# Reading the interface of a minibinder against a WbuC family protein

The target is a WbuC family metalloprotein from Alistipes, built on a cupin fold. The site consists mostly of loops, with a stretch of strand and a few helical residues, and it mixes nonpolar side chains with polar and charged ones.

Target sequence: MSVEPKVEFIDDHLMAEVASQAREAARLRINYNFHRTTDEPVNRLLNAMNRGSYLPVHRHLSPDRCESSIVLRGRVGLTIYDDSGRVVGRRVVGPDCECCGFDIEAGVWHGLVVLEDDTVLFEVKQGPYAPITPDNLAPWTPAVDDKPRVEAFIKELEQSFEQI

The binder is a helical miniprotein of 92 residues.

Starting sequence: MDEKEKLKIETISALRNVFAFQAFENMSQNEMELLVFSLIEEAAKVTGDLDDIQEILENIFKQFVDEKQYKKHKKVLKKLRPKMEKKMKAEQ

Modelled complex:
């Protein structure tokens, strides 16, 4: 919901609307942008996502980009990897958790798994928008069209946050 | 299958993953143009043939069964083809 003057509130109505759109999206996630164009130096958005959504393991280099996220609803598992694909950190992130957000510097391999339906993140990213390149997708992340491998990967990640 | 065709298939797979990473359901026109141009640049690393590049990108776009979305990406590719041609000539 956008109003004049140009102040938008992140309230229950907006989050419910974006979450509803995410449920209908093919990838089970959708952005709601506050920035008017991606040329803005500070991009701000809601990212609504559901269990089963596949977020490939990636990093942001060339251009170097950092980003920050706060989980407003639901829960995600954040996994941090080294260059060889070994897990070097895990954290459950959510408004009812000890950790409600994260800040990721350029070049850090990371992945998200959605642990609860209707999860909504508030994200702040460096602009201008730059598409990710193949070098910034992890060699160990499943190909999106390999559905059995993607499903197994998501299940493995979900389990890793239950049994640590 | 010869080496050229194998490399092309591998390139399509890698770029399909890049394309699927984007949140293209709400992608602005500017974001779409940047994405398509980035895909052109990546494909150009493995072939200097403009028709091969276009075939690679069309294969990626076919992954989306939504006719409206497919048409949007094809339209952007057609718009960017002159820039692609200029870039390929500069590399000669």
């Amino acid at each position: 919901m956008s109003v004049e003057p140009k102040v938008e509130f992140i309230d229950d109505h907006l989050m419910a609307e974006v979450a509803s759109q995410a449920r209908e999206a093919a990838r089970l996630r959708i952005n709601y942008n506050f920035h008017r164009t991606t040329d803005e130096p500070v991009n701000r958005l809601l990212n609504a996502m559901n269990r089963g959504s596949y977020l490939p393991v990636h990093r942001h280099l060339s251009p170097d980009r950092c980003e920050s996220s706060i989980v407003l609803r639901g829960r995600v598992g954040l996994t941090i990897y080294d260059d060889s694909g070994r897990v070097v950190g895990r954290r459950v992130v959510g408004p009812d958790c000890e950790c409600c957000g994260f800040d990721i510097e350029a070049g850090v391999w990371h992945g998200l798994v959605v642990l609860e339906d209707d999860t909504v993140l508030f994200e702040v990213k460096q602009g201008p928008y730059a598409p990710i390149t193949p070098d910034n997708l992890a060699p160990w992340t499943p190909a999106v069209d390999d559905k059995p491998r993607v499903e197994a990967f998501i299940k493995e990640l979900e389990q890793s946050f239950e049994q640590i | 299958m010869d080496e050229k065709e194998k490399l092309k298939i591998e390139t399509i797979s890698a770029l399909r993953n890049v394309f699927a990473f984007q949140a293209f359901e709400n992608m602005s026109q500017n974001e779409m143009e940047l994405l398509v141009f980035s895909l052109i640049e990546e494909a150009a690393k493995v072939t200097g043939d403009l028709d091969d590049i276009q075939e690679i990108l069309e294969n990626i776009f076919k992954q989306f069964v939504d006719e409206k979305q497919y048409k949007k990406h094809k339209k952007v590719l057609k718009k960017l083809r002159p820039k692609m041609e200029k870039k390929m000539k500069a590399e000669q």

Every structure and outcome here comes from computation rather than measurement. Each mutant changes a binder residue and is compared with the working design, the best one so far.

## 1. E25L

Binder E25, in the loop after helix 1, rests against target I30. Would E25L be likely to loosen the binder's hold?

Yes, severely, according to the prediction, which finds no reliable bound arrangement. Leucine seems a natural partner for isoleucine, so that contact does not explain the loss.

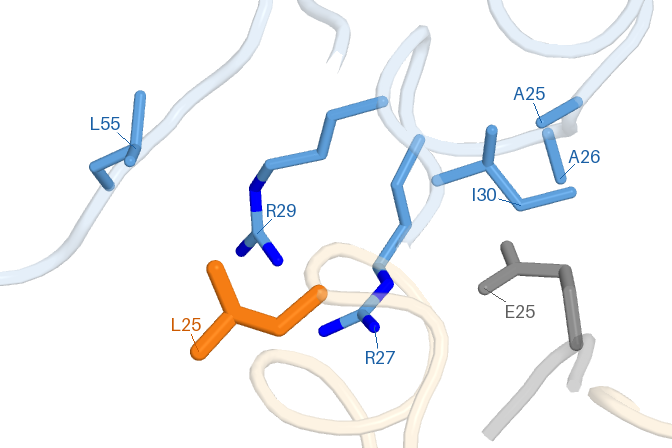
E25L, laid onto the earlier pose near target A26, R27 and I30, with the old side chain gray, the new one orange and target residues blue. In every panel, a dashed line is a polar contact in that particular model; the discussion ignores those that don't recur across predictions.

## 2. E25T

E25T puts a small polar side chain in place of the same glutamate beside target I30. Should we expect a gain or a loss of affinity?

A large loss is predicted, again without a dependable pose. Polarity alone seems insufficient, so glutamate's reach or charge may matter.

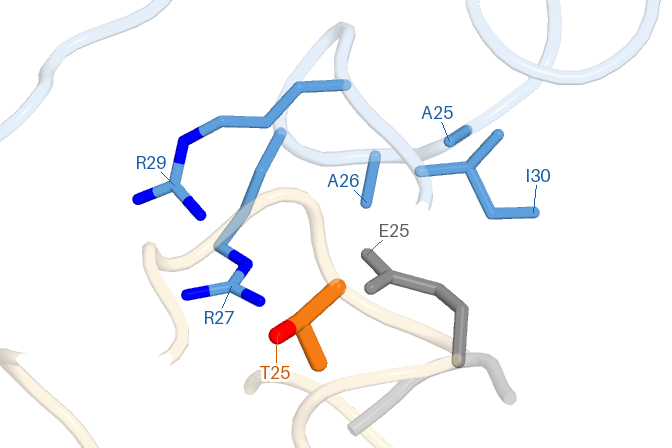
E25T, laid onto the earlier pose beside target A25, R27 and I30.

## 3. L34F

Binder L34, on helix 2, lies against target Y129 and P131. What does L34F do to predicted affinity?

It falls sharply, and the binder cannot be placed with confidence. Aromatic rings often pair well with tyrosine and proline, but this space may be too tight for one.

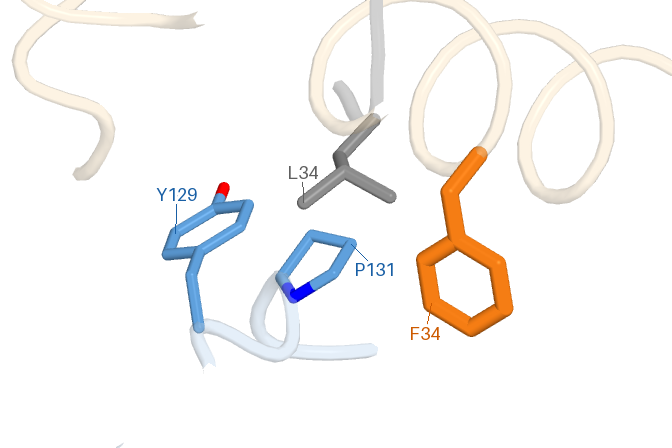
L34F with target Y129 and P131.

## 4. N26H

In the binder's loop, N26 hydrogen bonds to the backbone of target N31. With N26H, would the binder hold on more firmly?

No, its modelled grip weakens and its position becomes uncertain. Histidine can form hydrogen bonds too, but its ring probably cannot match the geometry of the smaller amide.

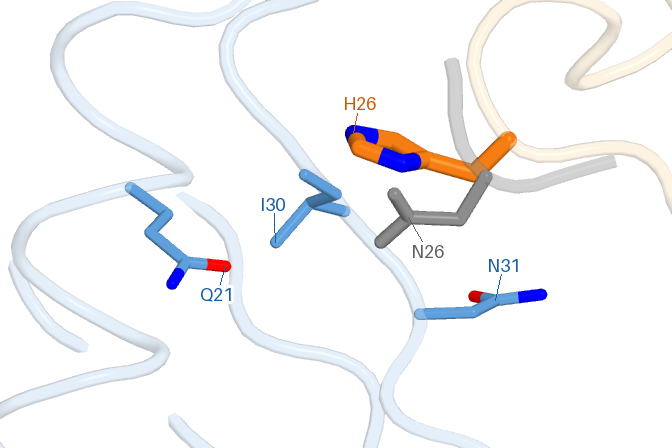
N26H with target Q21, I30 and N31.

## 5. F21Y

Binder F21, on helix 1, nestles against target P56, H58 and I132, while its backbone bonds to target R27. Is F21Y likely to compromise the hold?

No, the hold is predicted to tighten, and this mutant becomes the working design. Y21 keeps the contacts with P56, H58 and R27, though not I132, and adds a hydrogen bond to H58 and a backbone bond to target R29. Binder N17 also gains packing against target V144. The likely advantage is a hydroxyl that gives the histidine a polar partner while the ring continues to pack.

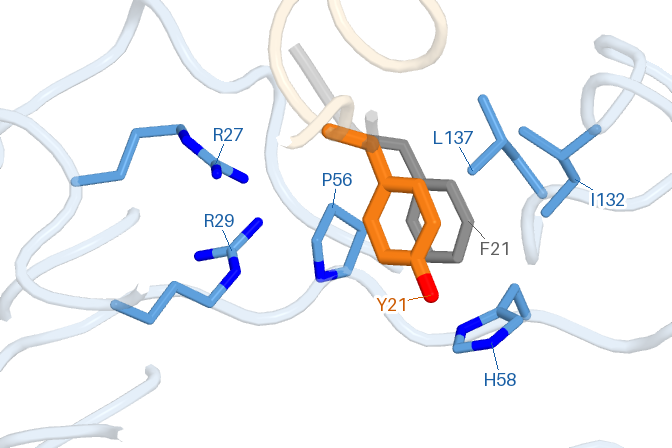
F21Y with target R27, R29, P56, H58 and I132.

## 6. Q22F

At the end of helix 1, binder Q22 hydrogen bonds to target Y129 and, through its backbone, to target R27. Is Q22F likely to gain affinity or lose it?

It is expected to lose a great deal, and no convincing complex emerges. Phenylalanine cannot replace the amide's hydrogen bonding, and its bulk may add crowding.

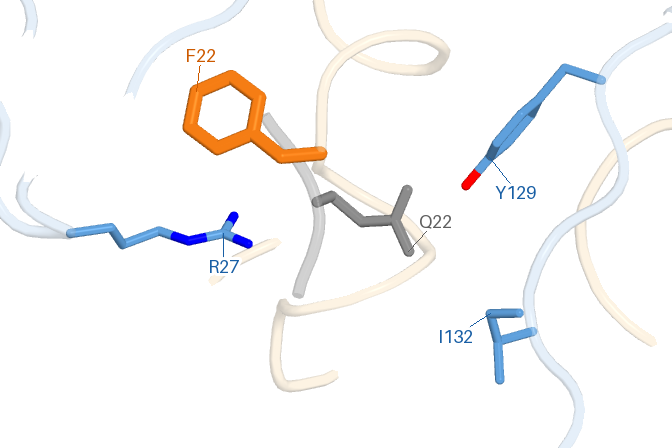
Q22F with target R27, Y129 and I132.

## 7. V18F

Binder V18, on helix 1, sits among target I132, T133, P134 and L137. How does predicted affinity respond to V18F?

It drops steeply, leaving no trustworthy pose. The patch is largely nonpolar, but valine probably fills the available room already.

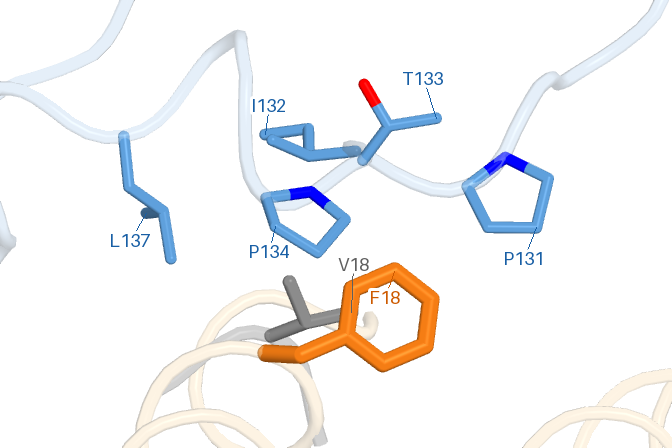
V18F with target I132, T133, P134 and L137.

## 8. L80E

Binder L80, on helix 4, has no lasting contact with the target. Would a binder carrying L80E grip any more firmly?

No, far less firmly in the prediction, with no settled placement. Interface contacts cannot explain this. One possibility is that the charge disturbs the packing between the binder's own helices.

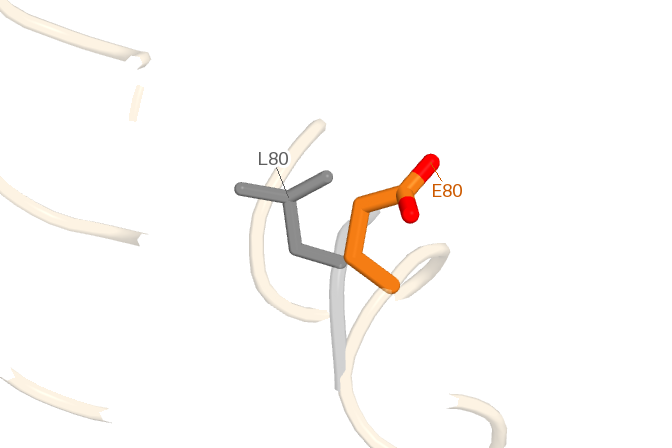
L80E, laid onto the earlier pose, with no target residue close enough to draw.

## 9. V18A

Return to binder V18 and its target neighbours I132, T133, P134 and L137. Would V18A be likely to weaken the hold?

Yes, the computed hold weakens, though less than with phenylalanine. Alanine reaches only I132. Together, the two mutants suggest a patch that selects for size, underfilled by alanine and overfilled by a ring.

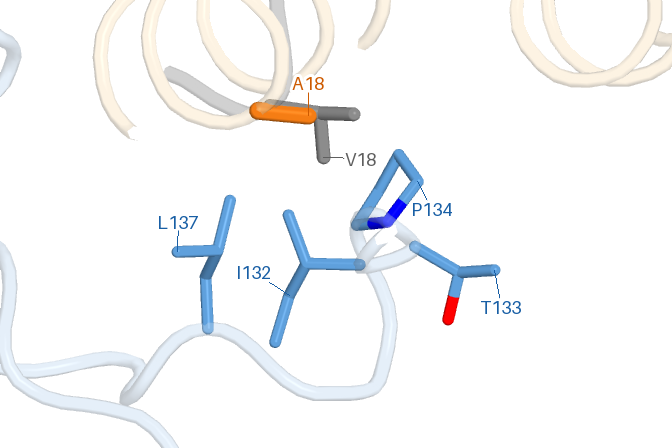
V18A with target I132, T133, P134 and L137.

## 10. N17D

On helix 1, binder N17 touches target L137, A143 and V144 and hydrogen bonds to the target backbone at P142 and V144. Does N17D stand to gain or lose affinity?

Neither, as predicted affinity stays about level, and the working design keeps asparagine. Aspartate retains the contacts with L137 and V144, including the latter's backbone bond, but gives up P142 and A143. What remains appears to be enough.

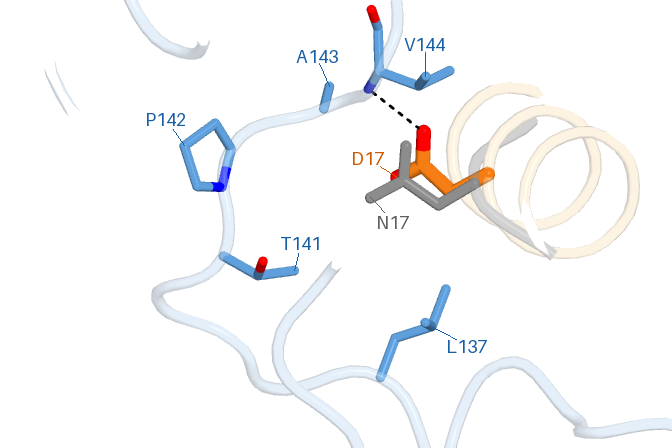
N17D with target L137, P142, A143 and V144.

## 11. E25F

In the working design, binder E25 touches target I30 and now also forms a salt bridge with target R27. Which way does E25F move predicted affinity?

Far downward, and the bound arrangement is unresolved. Leucine, threonine and phenylalanine differ in shape but all lack a carboxylate, which suggests that an acidic group suits this loop near R27.

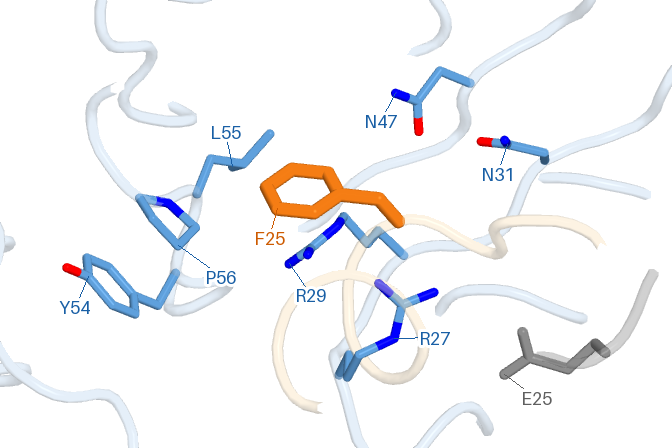
E25F, laid onto the earlier pose near target R27, R29, N31 and L55.

## 12. E31Y

Binder E31, on helix 2, leans on target T38 and Y129. Would E31Y give a firmer grip?

No, the modelled grip is much weaker, with no reliable pose. The ring may be too bulky or the lost charge may matter, and this mutant cannot separate the two.

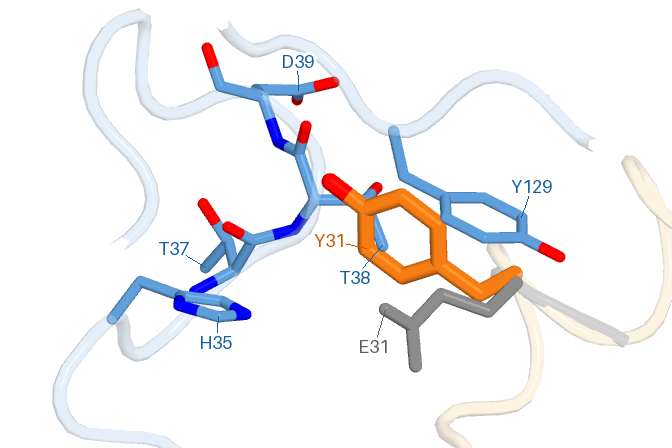
E31Y, laid onto the earlier pose near target H35, T38 and Y129.

## 13. N30E

Also on helix 2, binder N30 hydrogen bonds to target T38. Is N30E likely to undermine the hold?

No, a tighter hold is predicted, and N30E joins F21Y in the working design. Glutamate bonds to both the side chain and the backbone of T38 and lies against it, probably helped by its longer reach.

Contacts shift elsewhere too. Binder Y21 gains packing with target R29, and binder F24 with target R29 and I30. Meanwhile, binder Y21 loses its backbone bond to target R27, binder Q22 its bond to target Y129, and binder E25 its contact with target I30. The benefit may therefore not be purely local.

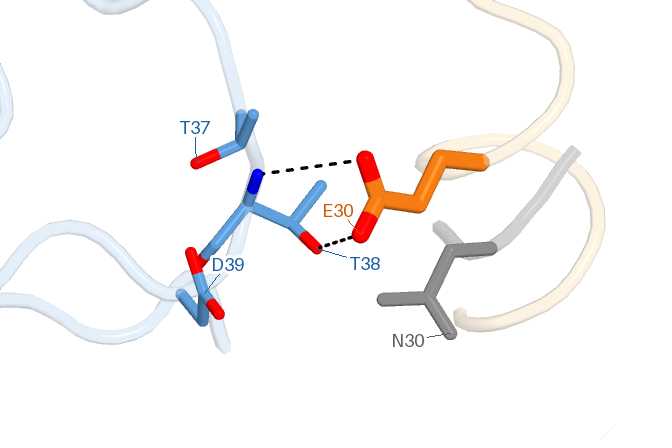
N30E with target T37, T38 and D39.

## 14. F24V

In the binder's loop, F24 lies across target R29, I30 and N31. Should F24V gain affinity or lose it?

A loss is predicted. Valine touches only I30. Binder N17 and Y21 also lose their packing with target V144 and R29 respectively, and binder E25 loses its salt bridge to target R27. Valine seems to surrender surface without offering another interaction in exchange.

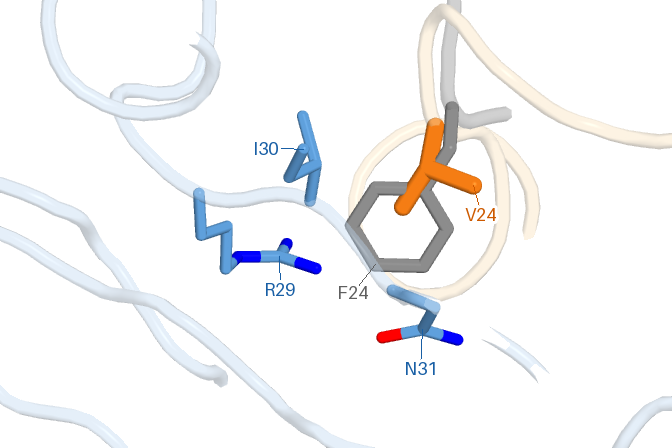
F24V with target R29, I30 and N31.

## 15. F24D

F24D removes the same ring from target R29, I30 and N31 and substitutes a short acid. What happens to predicted affinity?

It rises, and the working design takes up the mutation. D24 forms a salt bridge with target R27, touches I30 and N31, and hydrogen bonds to the N31 backbone. Binder Y21 regains its backbone bond to R27 and binder N26 bonds to target Q21, while binder E25 and F64 lose their links to R27. Unlike valine, aspartate probably more than repays the lost ring through polar interactions.

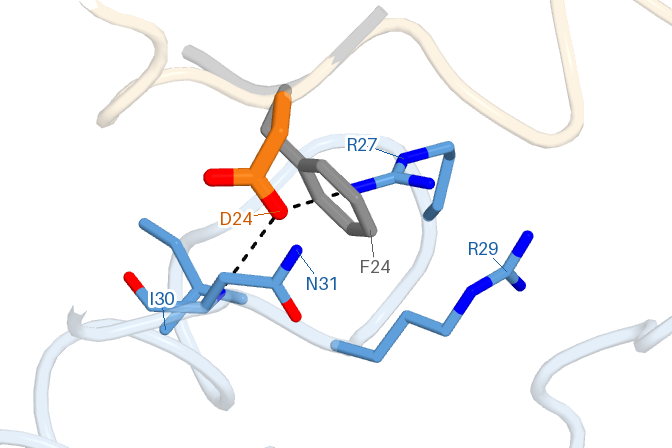
F24D with target R27, R29, I30 and N31.

## 16. S38Y

Binder S38, on helix 2, sits against target P131. With S38Y, would the binder hold more tightly?

No, the predicted hold is weaker, so serine stays. Tyrosine meets target T133 instead of P131. Binder R16 gains packing with target D145, but binder N17 loses its contact with target L137 and its bond to the backbone of target P142. The larger side chain may nudge the helices out of position.

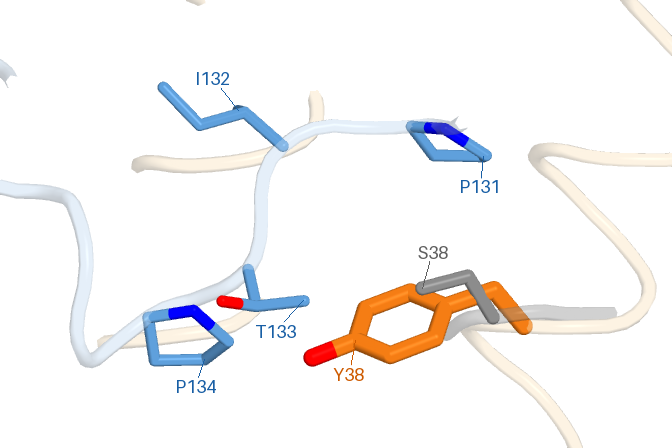
S38Y with target P131, I132, T133 and P134.

## What the target wants

The best design overall is F21Y+F24D+N30E, predicted to bind far better than the start.

Final sequence: MDEKEKLKIETISALRNVFAYQADENMSQEEMELLVFSLIEEAAKVTGDLDDIQEILENIFKQFVDEKQYKKHKKVLKKLRPKMEKKMKAEQ

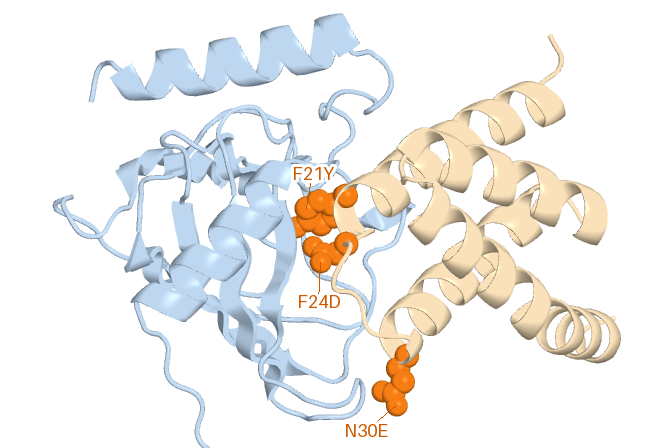
The whole final complex, with the target pale blue, the binder pale orange and the side chains that differ from the start as orange spheres.

On binder helix 1, the predictions favor valine at 18, fitted to target I132, T133, P134 and L137, and tyrosine at 21, which both packs against and bonds to target H58. Binder position 17 accepts asparagine or aspartate against the backbone of target V144.

In the binder's loop, they favor aspartate at 24, paired with target R27, and asparagine at 26, bonded to the backbone of target N31. Glutamate is preferred at binder position 25, where it ends up bonding to the backbone of target A26.

On binder helix 2, they favor glutamates at 30 and 31, bonded to target T38 and N33 respectively, with leucine at 34 and a small serine at 38 against target P131.

The predictions argue against bulky aromatics at binder positions 18, 22, 25, 31, 34 and 38, and against alanine at 18, valine at 24 or histidine at 26. They also disfavor removing the acid at 25 or introducing one at 80, even though that position lies outside the interface.